# Swaps at a nanobody interface with a bacterial glycosyltransferase

The starting design is a 123-residue nanobody that sits with its CDR1 and CDR3 loops against the target, an N-acetylglucosaminyldiphosphoundecaprenol N-acetyl-beta-D-mannosaminyltransferase from Bacteroidota. All structures and binding outcomes here come from computation, not experiment.

Target sequence (possibly a single domain): MTIQILGIQFFKGKTEEVFTFLKNKGGLLTVPAAPALVTIAHDKEYYDALLESDIVIPDSGYMILIWNTFFKSKINKISGLEFINFFVENINKFKDDTFFLVNPSDVDGKINKDFLNSKGLKIEEKDIYTAPFYNGDVRDTKLLTLIEAQKPKWIFINIGGGTQEKLGLFLKHKLSYSPAILCTGAALAFKTGRQVNMPGWVDYIYMGWLLRCISNPKVFIPRYFSGFKLLNMILINKSNKVTVNN

Starting design: QVQLQESGGGLVQAGGSLRLSCTASGRLLRLYRIGWFRQAPGKEREFVATVPWDGDKTDYADSVKGRFTISRDNAKNTVYLQMNSLKPEDTAVYYCAAAQEFATLEESGFRYWGQGTQVTVSS

This is the structural model for those sequences.
């Protein structure tokens, strides 16, 4: 129930199947965005996190547009937001489970806790963690010790793409048990109002890079080259793994 | 990280039976499904059967349906392939392999591989 793109097994199925798997077996879920996908040739740890994910959500409309335009097999988008919406809409199925939140700041941790508790969960102060700035090293033994002691069933990691997937893989490898580890990026921030929604169709037609370039030209102009890079990577490598440089 | 070791291969007469074993080690084996592949001389490796580590849905190649049965014993971290009514065409090196739950049944979907065990079916 996947399509392999750049060696990565992108999930092809219903969101309900994902939650059923995670609830019963745990595992690592990641949601790579197009800017992160262009880095896999030069970031072995990130690529390994995607390759070792138990479920990879196809959230990049740009990647999907490229694939569906040039290849016979087709894949539909499942956004990280759609995934979080399903979880919230079905919160009663998870009310008796235990949760742990890894957050980028104390403020975000409180907001995320309060939002999820307003939906019927029972998240306490001991169930939230503010991640330090990792500076390339995600081997957080303090976090590992806290999680190992509490053994939460669900771990939400919301600290930014790239780093969160590496942290998720670290936890998958080191924990003595199999929690559901969700690297859903900004999806929860969209639900709490911490981040402005970008219309999904903009990402589909690569006009998202144009809108970002207009809004902040110094930051986003170098990233247009990244858009062409993803196209070339997909056309050259197809379903095959990308050769990792350095 | 999953490490796999096959055993139970050998020589058997046509119409006979053989049981292959795949002992797994590693962390979080329940997240994976185990499959058997085989490679006959001069041919590409082909899918034979698969079972989820901690689930019930098995799948078989059409060429072995009704003759081969895949099963698991999670207490022993072992997956079995019971091969009945063996034919000379079943002669191959049999490989145990592991993949994430939703991976394709194609060879590329399986990340971890054993060394293989020879099965030879004489006429």
């Amino acid at each position: 129930m996947t399509i392999q793109i750049l060696g990565i097994q992108f999930f092809k199925g219903k969101t309900e199947e994902v939650f059923t798997f995670l609830k019963n077996k745990g595992g690592l879920l990641t949601v790579p965005a197009a800017p992160a996908l262009v880095t896999i040739a030069h970031d072995k740890e990130y690529y390994d996190a995607l390759l070792e994910s138990d479920i990879v959500i196809p959230d990049s409309g740009y990647m999907i547009l490229i694939w569906n335009t040039f290849f016979k097999s087709k894949i539909n988008k499942i956004s990280g937001l759609e995934f979080i919406n399903f979880f919230v809409e079905n919160i009663n199925k998870f009310k008796d489970d235990t949760f742990f939140l890894v957050n980028p700041s104390d403020v975000d941790g409180k907001i995320n806790k309060d939002f999820l508790n307003s939906k019927g969960l029972k998240i306490e102060e001991k169930d939230i963690y503010t991640a330090p700035f990792y500076n390339g090293d995600v081997r957080d033994t303090k976090l590992l010790t806290l999680i190992e002691a509490q053994k939460p069933k669900w771990i939400f990691i919301n600290i930014g793409g790239g780093t969160q997937e590496k942290l998720g893989l670290f936890l998958k490898h080191k924990l003595s048990y199999s929690p559901a580890i969700l690297c859903t990026g900004a999806a929860l921030a969209f639900k709490t109002g911490r981040q402005v929604n970008m219309p999904g169709w903009v990402d589909y037609i690569y006009m998202g890079w144009l809108l970002r370039c207009i809004s902040n030209p110094k930051v986003f102009i170098p990233r247009y080259f990244s858009g062409f890079k993803l196209l070339n990577m997909i056309l050259i490598n197809k379903s095959n793994k990308v050769t990792v440089n350095n | 990280q999953v490490q796999l070791q096959e055993s139970g291969g050998g020589l058997v007469q046509a119409g006979g039976s053989l049981r292959l074993s795949c002992t797994a080690s590693g962390r979080l084996l329940r997240l994976y499904r185990i499959g058997w592949f085989r490679q006959a001389p001069g041919k590409e490796r082909e899918f034979v059967a698969t079972v989820p580590w901690d689930g019930d849905k098995t799948d078989y190649a059409d060429s072995v349906k009704g003759r081969f049965t895949i099963s698991r014993d999670n207490a022993k971290n072992t997956v079995y392939l019971q091969m009945n009514s063996l034919k000379p065409e079943d002669t191959a090196v049999y490989y145990c392999a592991a993949a994430q739950e939703f991976a394709t049944l194609e060879e590329s979907g399986f990340r971890y591989w054993g060394q293989g065990t020879q099965v030879t079916v004489s006429s």

Numbering is sequential along each chain and follows no antibody scheme. In CDR1, R27 hydrogen-bonds to the target's backbone, while L28, R30 and L31 rest on the surface. In CDR3, F102 lies among the hydrophobic target residues M1, F11, F21 and I55, and E101 and R111 form salt bridges with target K25 and E52, respectively. Each trial alters the best design so far, called the reference, and is compared with it.

## Trial 1

The swap is Q to N at position 100, where the binder's glutamine hydrogen-bonds to the backbone of target L51 and leans on target D54. Predicted affinity is far lower, and the starting design remains the reference. The variant has no reliable modelled placement, so new contacts cannot be read. Asparagine keeps the amide but may be too short to reach the surface.

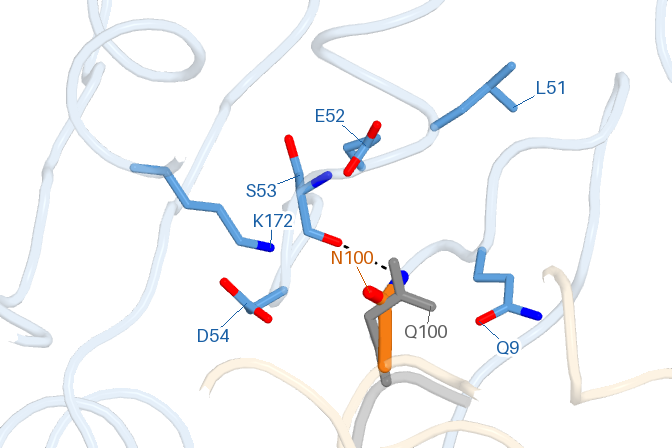
Q to N at position 100, with the old side chain gray, the new one orange and target residues, including L51 and D54, blue. These views use one predicted model apiece and draw its polar contacts as dashes; some don't hold up in repeat predictions, and the text doesn't count them.

## Trial 2

This trial swaps A to L at position 103 in CDR3, where alanine only grazes target T2 and Q9. The variant is expected to be a much weaker binder and is dropped. Its position on the target is uncertain, though leucine may simply need more room than is available.

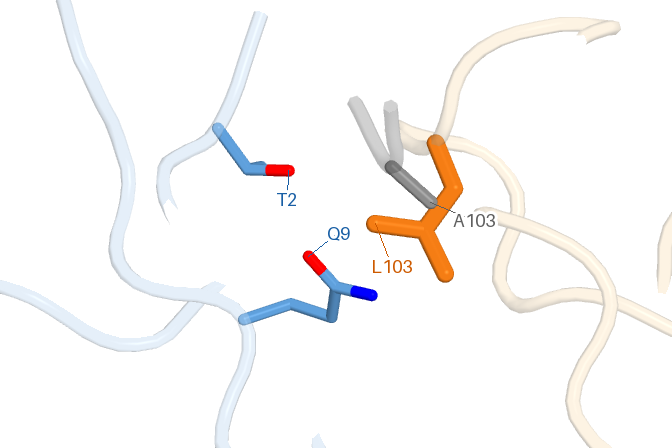
A to L at position 103, beside target T2 and Q9.

## Trial 3

Two swaps come together: F to I at position 102 and Y to V at position 112. Binder F102 covers the hydrophobic patch and makes a backbone hydrogen bond to target T2, while Y112 brushes target E52. The pair scores far below the reference and is discarded. No dependable complex emerges. Losing the well-packed F102 ring is a plausible cause, but the two effects cannot be separated.

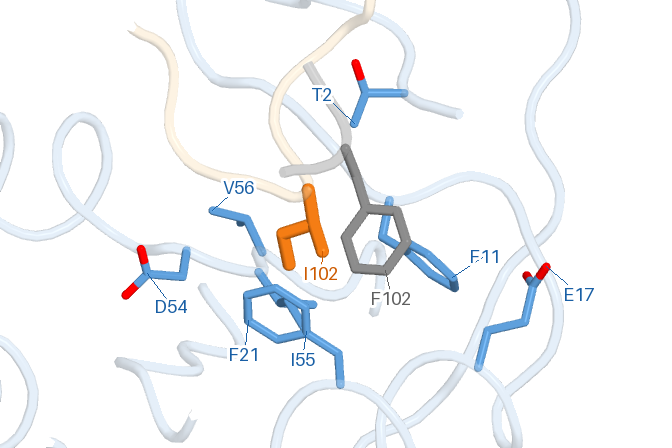
F to I at position 102, laid onto the earlier design's pose near target F11, F21 and I55.

## Trial 4

Swapping Q to A at position 100 removes the amide that bonds to the backbone of target L51. The predicted effect is strongly negative, so glutamine stays. Again the binder cannot be placed with confidence. Since asparagine and alanine are both shorter, the position probably depends on glutamine's reach.

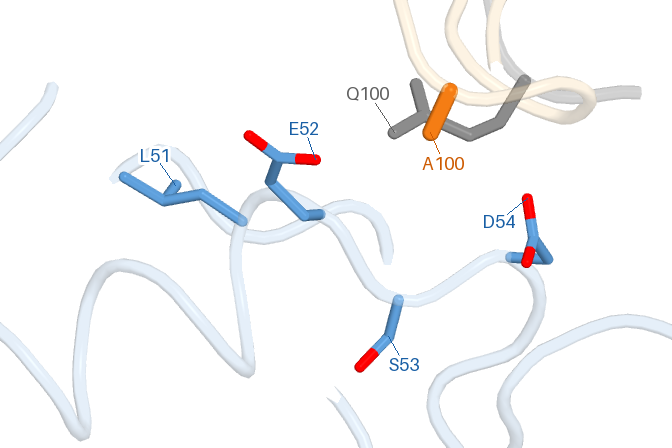
Q to A at position 100, facing target L51, E52, S53 and D54.

## Trial 5

The swap is E to F at position 101, whose glutamate lies against target F21 and forms a salt bridge with target K25. The variant is predicted to bind more tightly and becomes the reference.

Binder F101 packs against both F21 and K25, and the binder's own D54, in CDR2, gains a salt bridge to that lysine. A ring likely suits the aromatic neighbour and the lysine's hydrocarbon stem, while the charge still finds a partner.

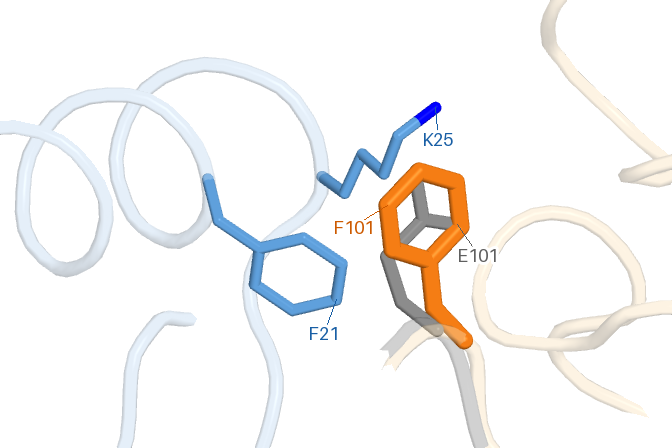
E to F at position 101, with target F21 and K25.

## Trial 6

This trial combines R to T at position 27 with D to S at position 54. Binder R27 hydrogen-bonds to the backbone of target K172, H173 and L175, and binder D54 holds target K25 through a salt bridge and a backbone hydrogen bond. Predicted affinity is lower, and neither swap is kept.

T27 scarcely reaches target K172 and S54 makes no lasting contact, although binder Y32 gains a hydrogen bond to K172. Either lost polar anchor could account for the decline.

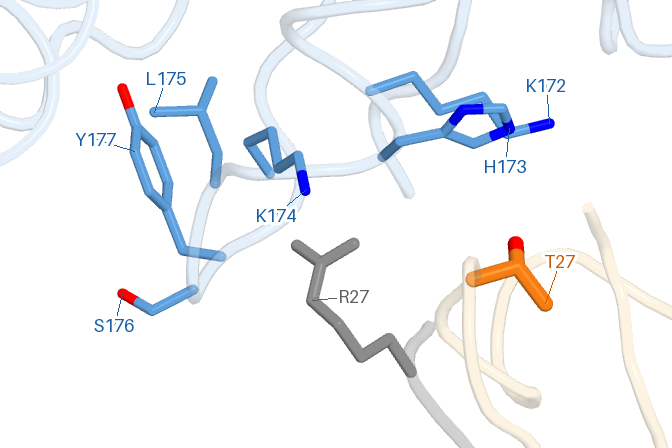
R to T at position 27, near target K172, H173 and L175.

## Trial 7

The swap is F to M at position 102, where the ring rests on target F11, F21 and I55. The variant is predicted to bind more weakly, leaving the reference unchanged. Methionine still meets F11 and F21 but loses I55. A flexible chain probably fills this patch less well than a broad, rigid ring.

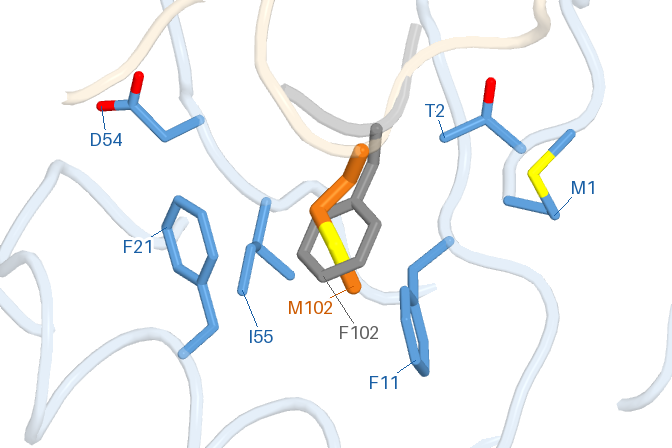
F to M at position 102, among target F11, F21 and I55.

## Trial 8

Here L to F at position 28 accompanies G to A at position 109. Binder L28 sits against target S178, and G109 lightly touches target Q4 and Q9. The predicted effect is positive, and both swaps enter the reference.

F28 spreads across target S176, Y177 and S178, whereas A109 stays peripheral. Binder Q100 loses its bond to target L51 but now meets target Q9, and binder T104 settles against target T2. Wider coverage of the loop by F28 is a reasonable explanation, but neither swap is tested alone.

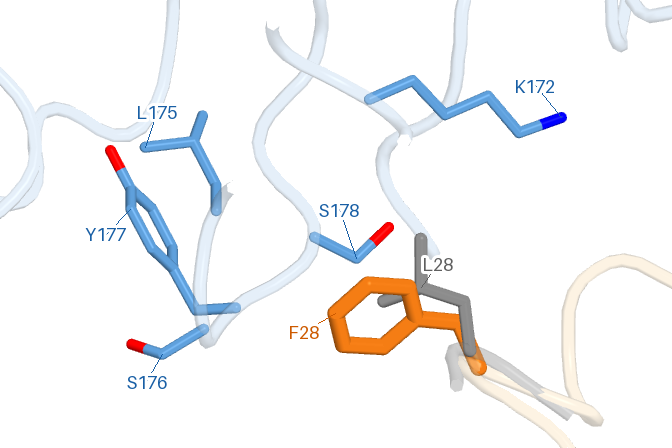
L to F at position 28, along target S176, Y177 and S178.

## Trial 9

The swap is T to N at position 104, where threonine touches target T2 and hydrogen-bonds to it through the binder's backbone. The variant is expected to be a stronger binder and is carried forward.

N104 retains that bond and adds hydrogen bonds to the backbone of T2 and to target Q9. Its amide can both donate and accept, which probably suits these polar groups on the target's strands.

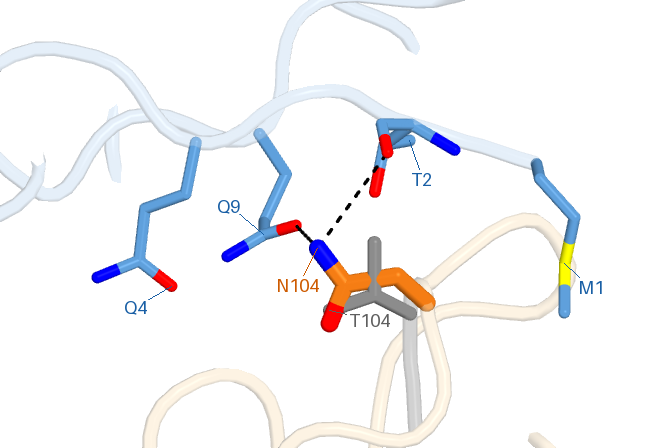
T to N at position 104, with target T2, Q4 and Q9.

## Trial 10

This trial swaps F to L at position 102. The phenylalanine now contacts target F11, E17, F21 and I55, and its backbone pairs with that of target T2. The variant scores below the reference and is set aside.

Leucine keeps F11, F21 and I55 but loses E17 and the T2 bond. Binder A103 gains packing, while binder R30, D54 and Q100 lose some. Hydrophobicity alone seems insufficient, and the ring's shape may help seat the surrounding loops.

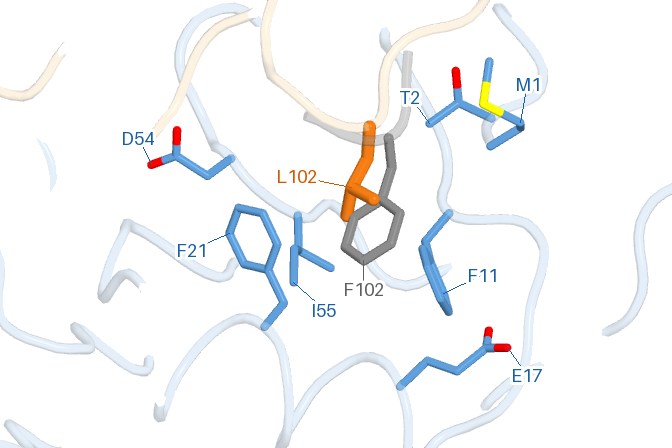
F to L at position 102, near target T2, F11, E17, F21 and I55.

## Trial 11

The swap is R to H at position 30, where arginine lies along target K25 and hydrogen-bonds to its backbone. Predicted affinity is about the same, and the reference stands. Histidine preserves both contacts and adds a hydrogen bond to target S178, while binder D54 stops packing against K25. The gain and loss may cancel.

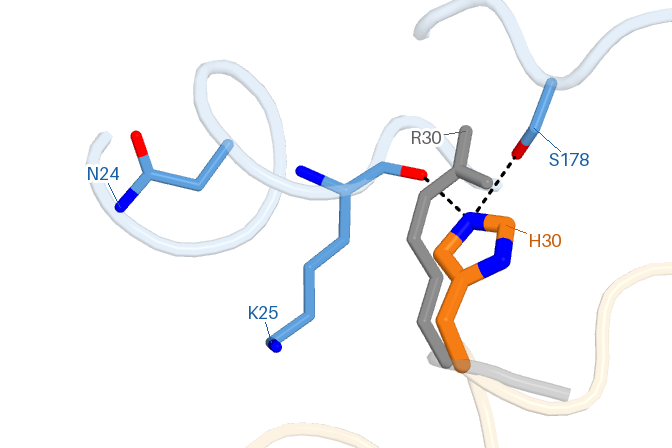
R to H at position 30, beside target N24, K25 and S178.

## Trial 12

Swapping R to K at position 30 replaces the same arginine on target K25 while keeping its charge. The predicted effect is roughly neutral, and R30 is retained. The new lysine rests on K25 without the backbone bond, and binder R111 shifts its packing from target L51 to E52. That hydrogen bond therefore appears to contribute little.

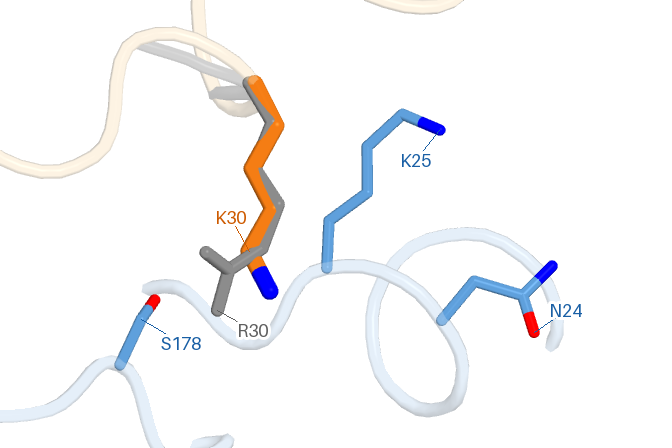
R to K at position 30, beside target N24, K25 and S178.

## Trial 13

Both swaps lie in CDR1: R to K at position 27 and L to H at position 31. R27 bonds to the backbone of target K172, H173 and L175, and L31 nestles among target F21, K25, G27 and D54. The variant is expected to be a weaker binder and is not adopted.

K27 loses the K172 bond. H31 gives up F21 and G27 but hydrogen-bonds to target D54, S178 and the K25 backbone, while binder D54 loses its backbone bond to K25. The new polar contacts may not repay the lost packing and bonds, though either swap could be responsible.

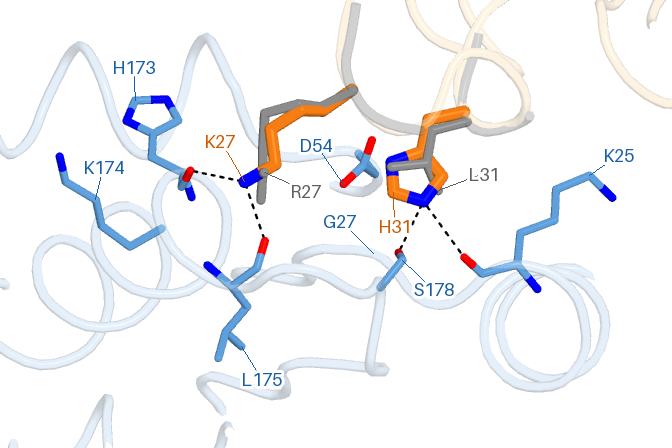
R to K at position 27 and L to H at position 31, with target K25, D54, H173, L175 and S178.

## Trial 14

The swap is F to V at position 102, replacing the ring that covers target F11, E17, F21 and I55. Predicted affinity is lower, so phenylalanine remains.

Valine touches target T2, F11 and F21 and makes backbone bonds with target M1 and T2, but misses E17 and I55. Neighbouring contacts shift much as with leucine, and binder Q100 regains its bond to target L51. Valine is probably too small to span the patch.

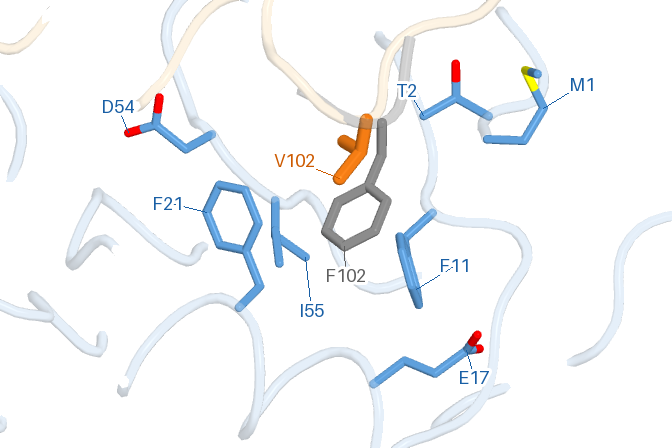
F to V at position 102, among target M1, T2, F11, F21 and I55.

## The final design

The best design is the reference established in trial 9. It carries L to F at position 28, E to F at position 101, T to N at position 104 and G to A at position 109. It is predicted to bind far more tightly than the starting design, with a confidently modelled interface.

Final sequence: QVQLQESGGGLVQAGGSLRLSCTASGRFLRLYRIGWFRQAPGKEREFVATVPWDGDKTDYADSVKGRFTISRDNAKNTVYLQMNSLKPEDTAVYYCAAAQFFANLEESAFRYWGQGTQVTVSS

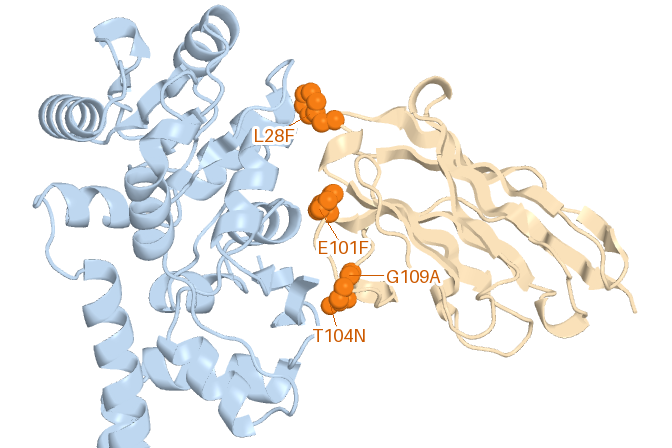
The final complex, with the target pale blue, the binder pale orange and side chains that differ from the start as orange spheres.

## What this target wants from a binder

The predictions favor aromatic packing around target F21, bordered by polar contacts. In CDR3, that means phenylalanine at 101 and 102, the long amide of Q100, and asparagine at 104 to bond with target T2 and Q9.

Paired swaps give less direct support for binder R27 against the target's backbone, F28 along the loop around target Y177, a hydrophobic L31, and an acidic binder D54 opposite target K25. Binder position 30 accepts arginine, histidine or lysine about equally.

The predictions disfavor shortening Q100, placing bulky leucine at 103, and exchanging the F102 ring for an aliphatic side chain, even one that keeps most of its contacts.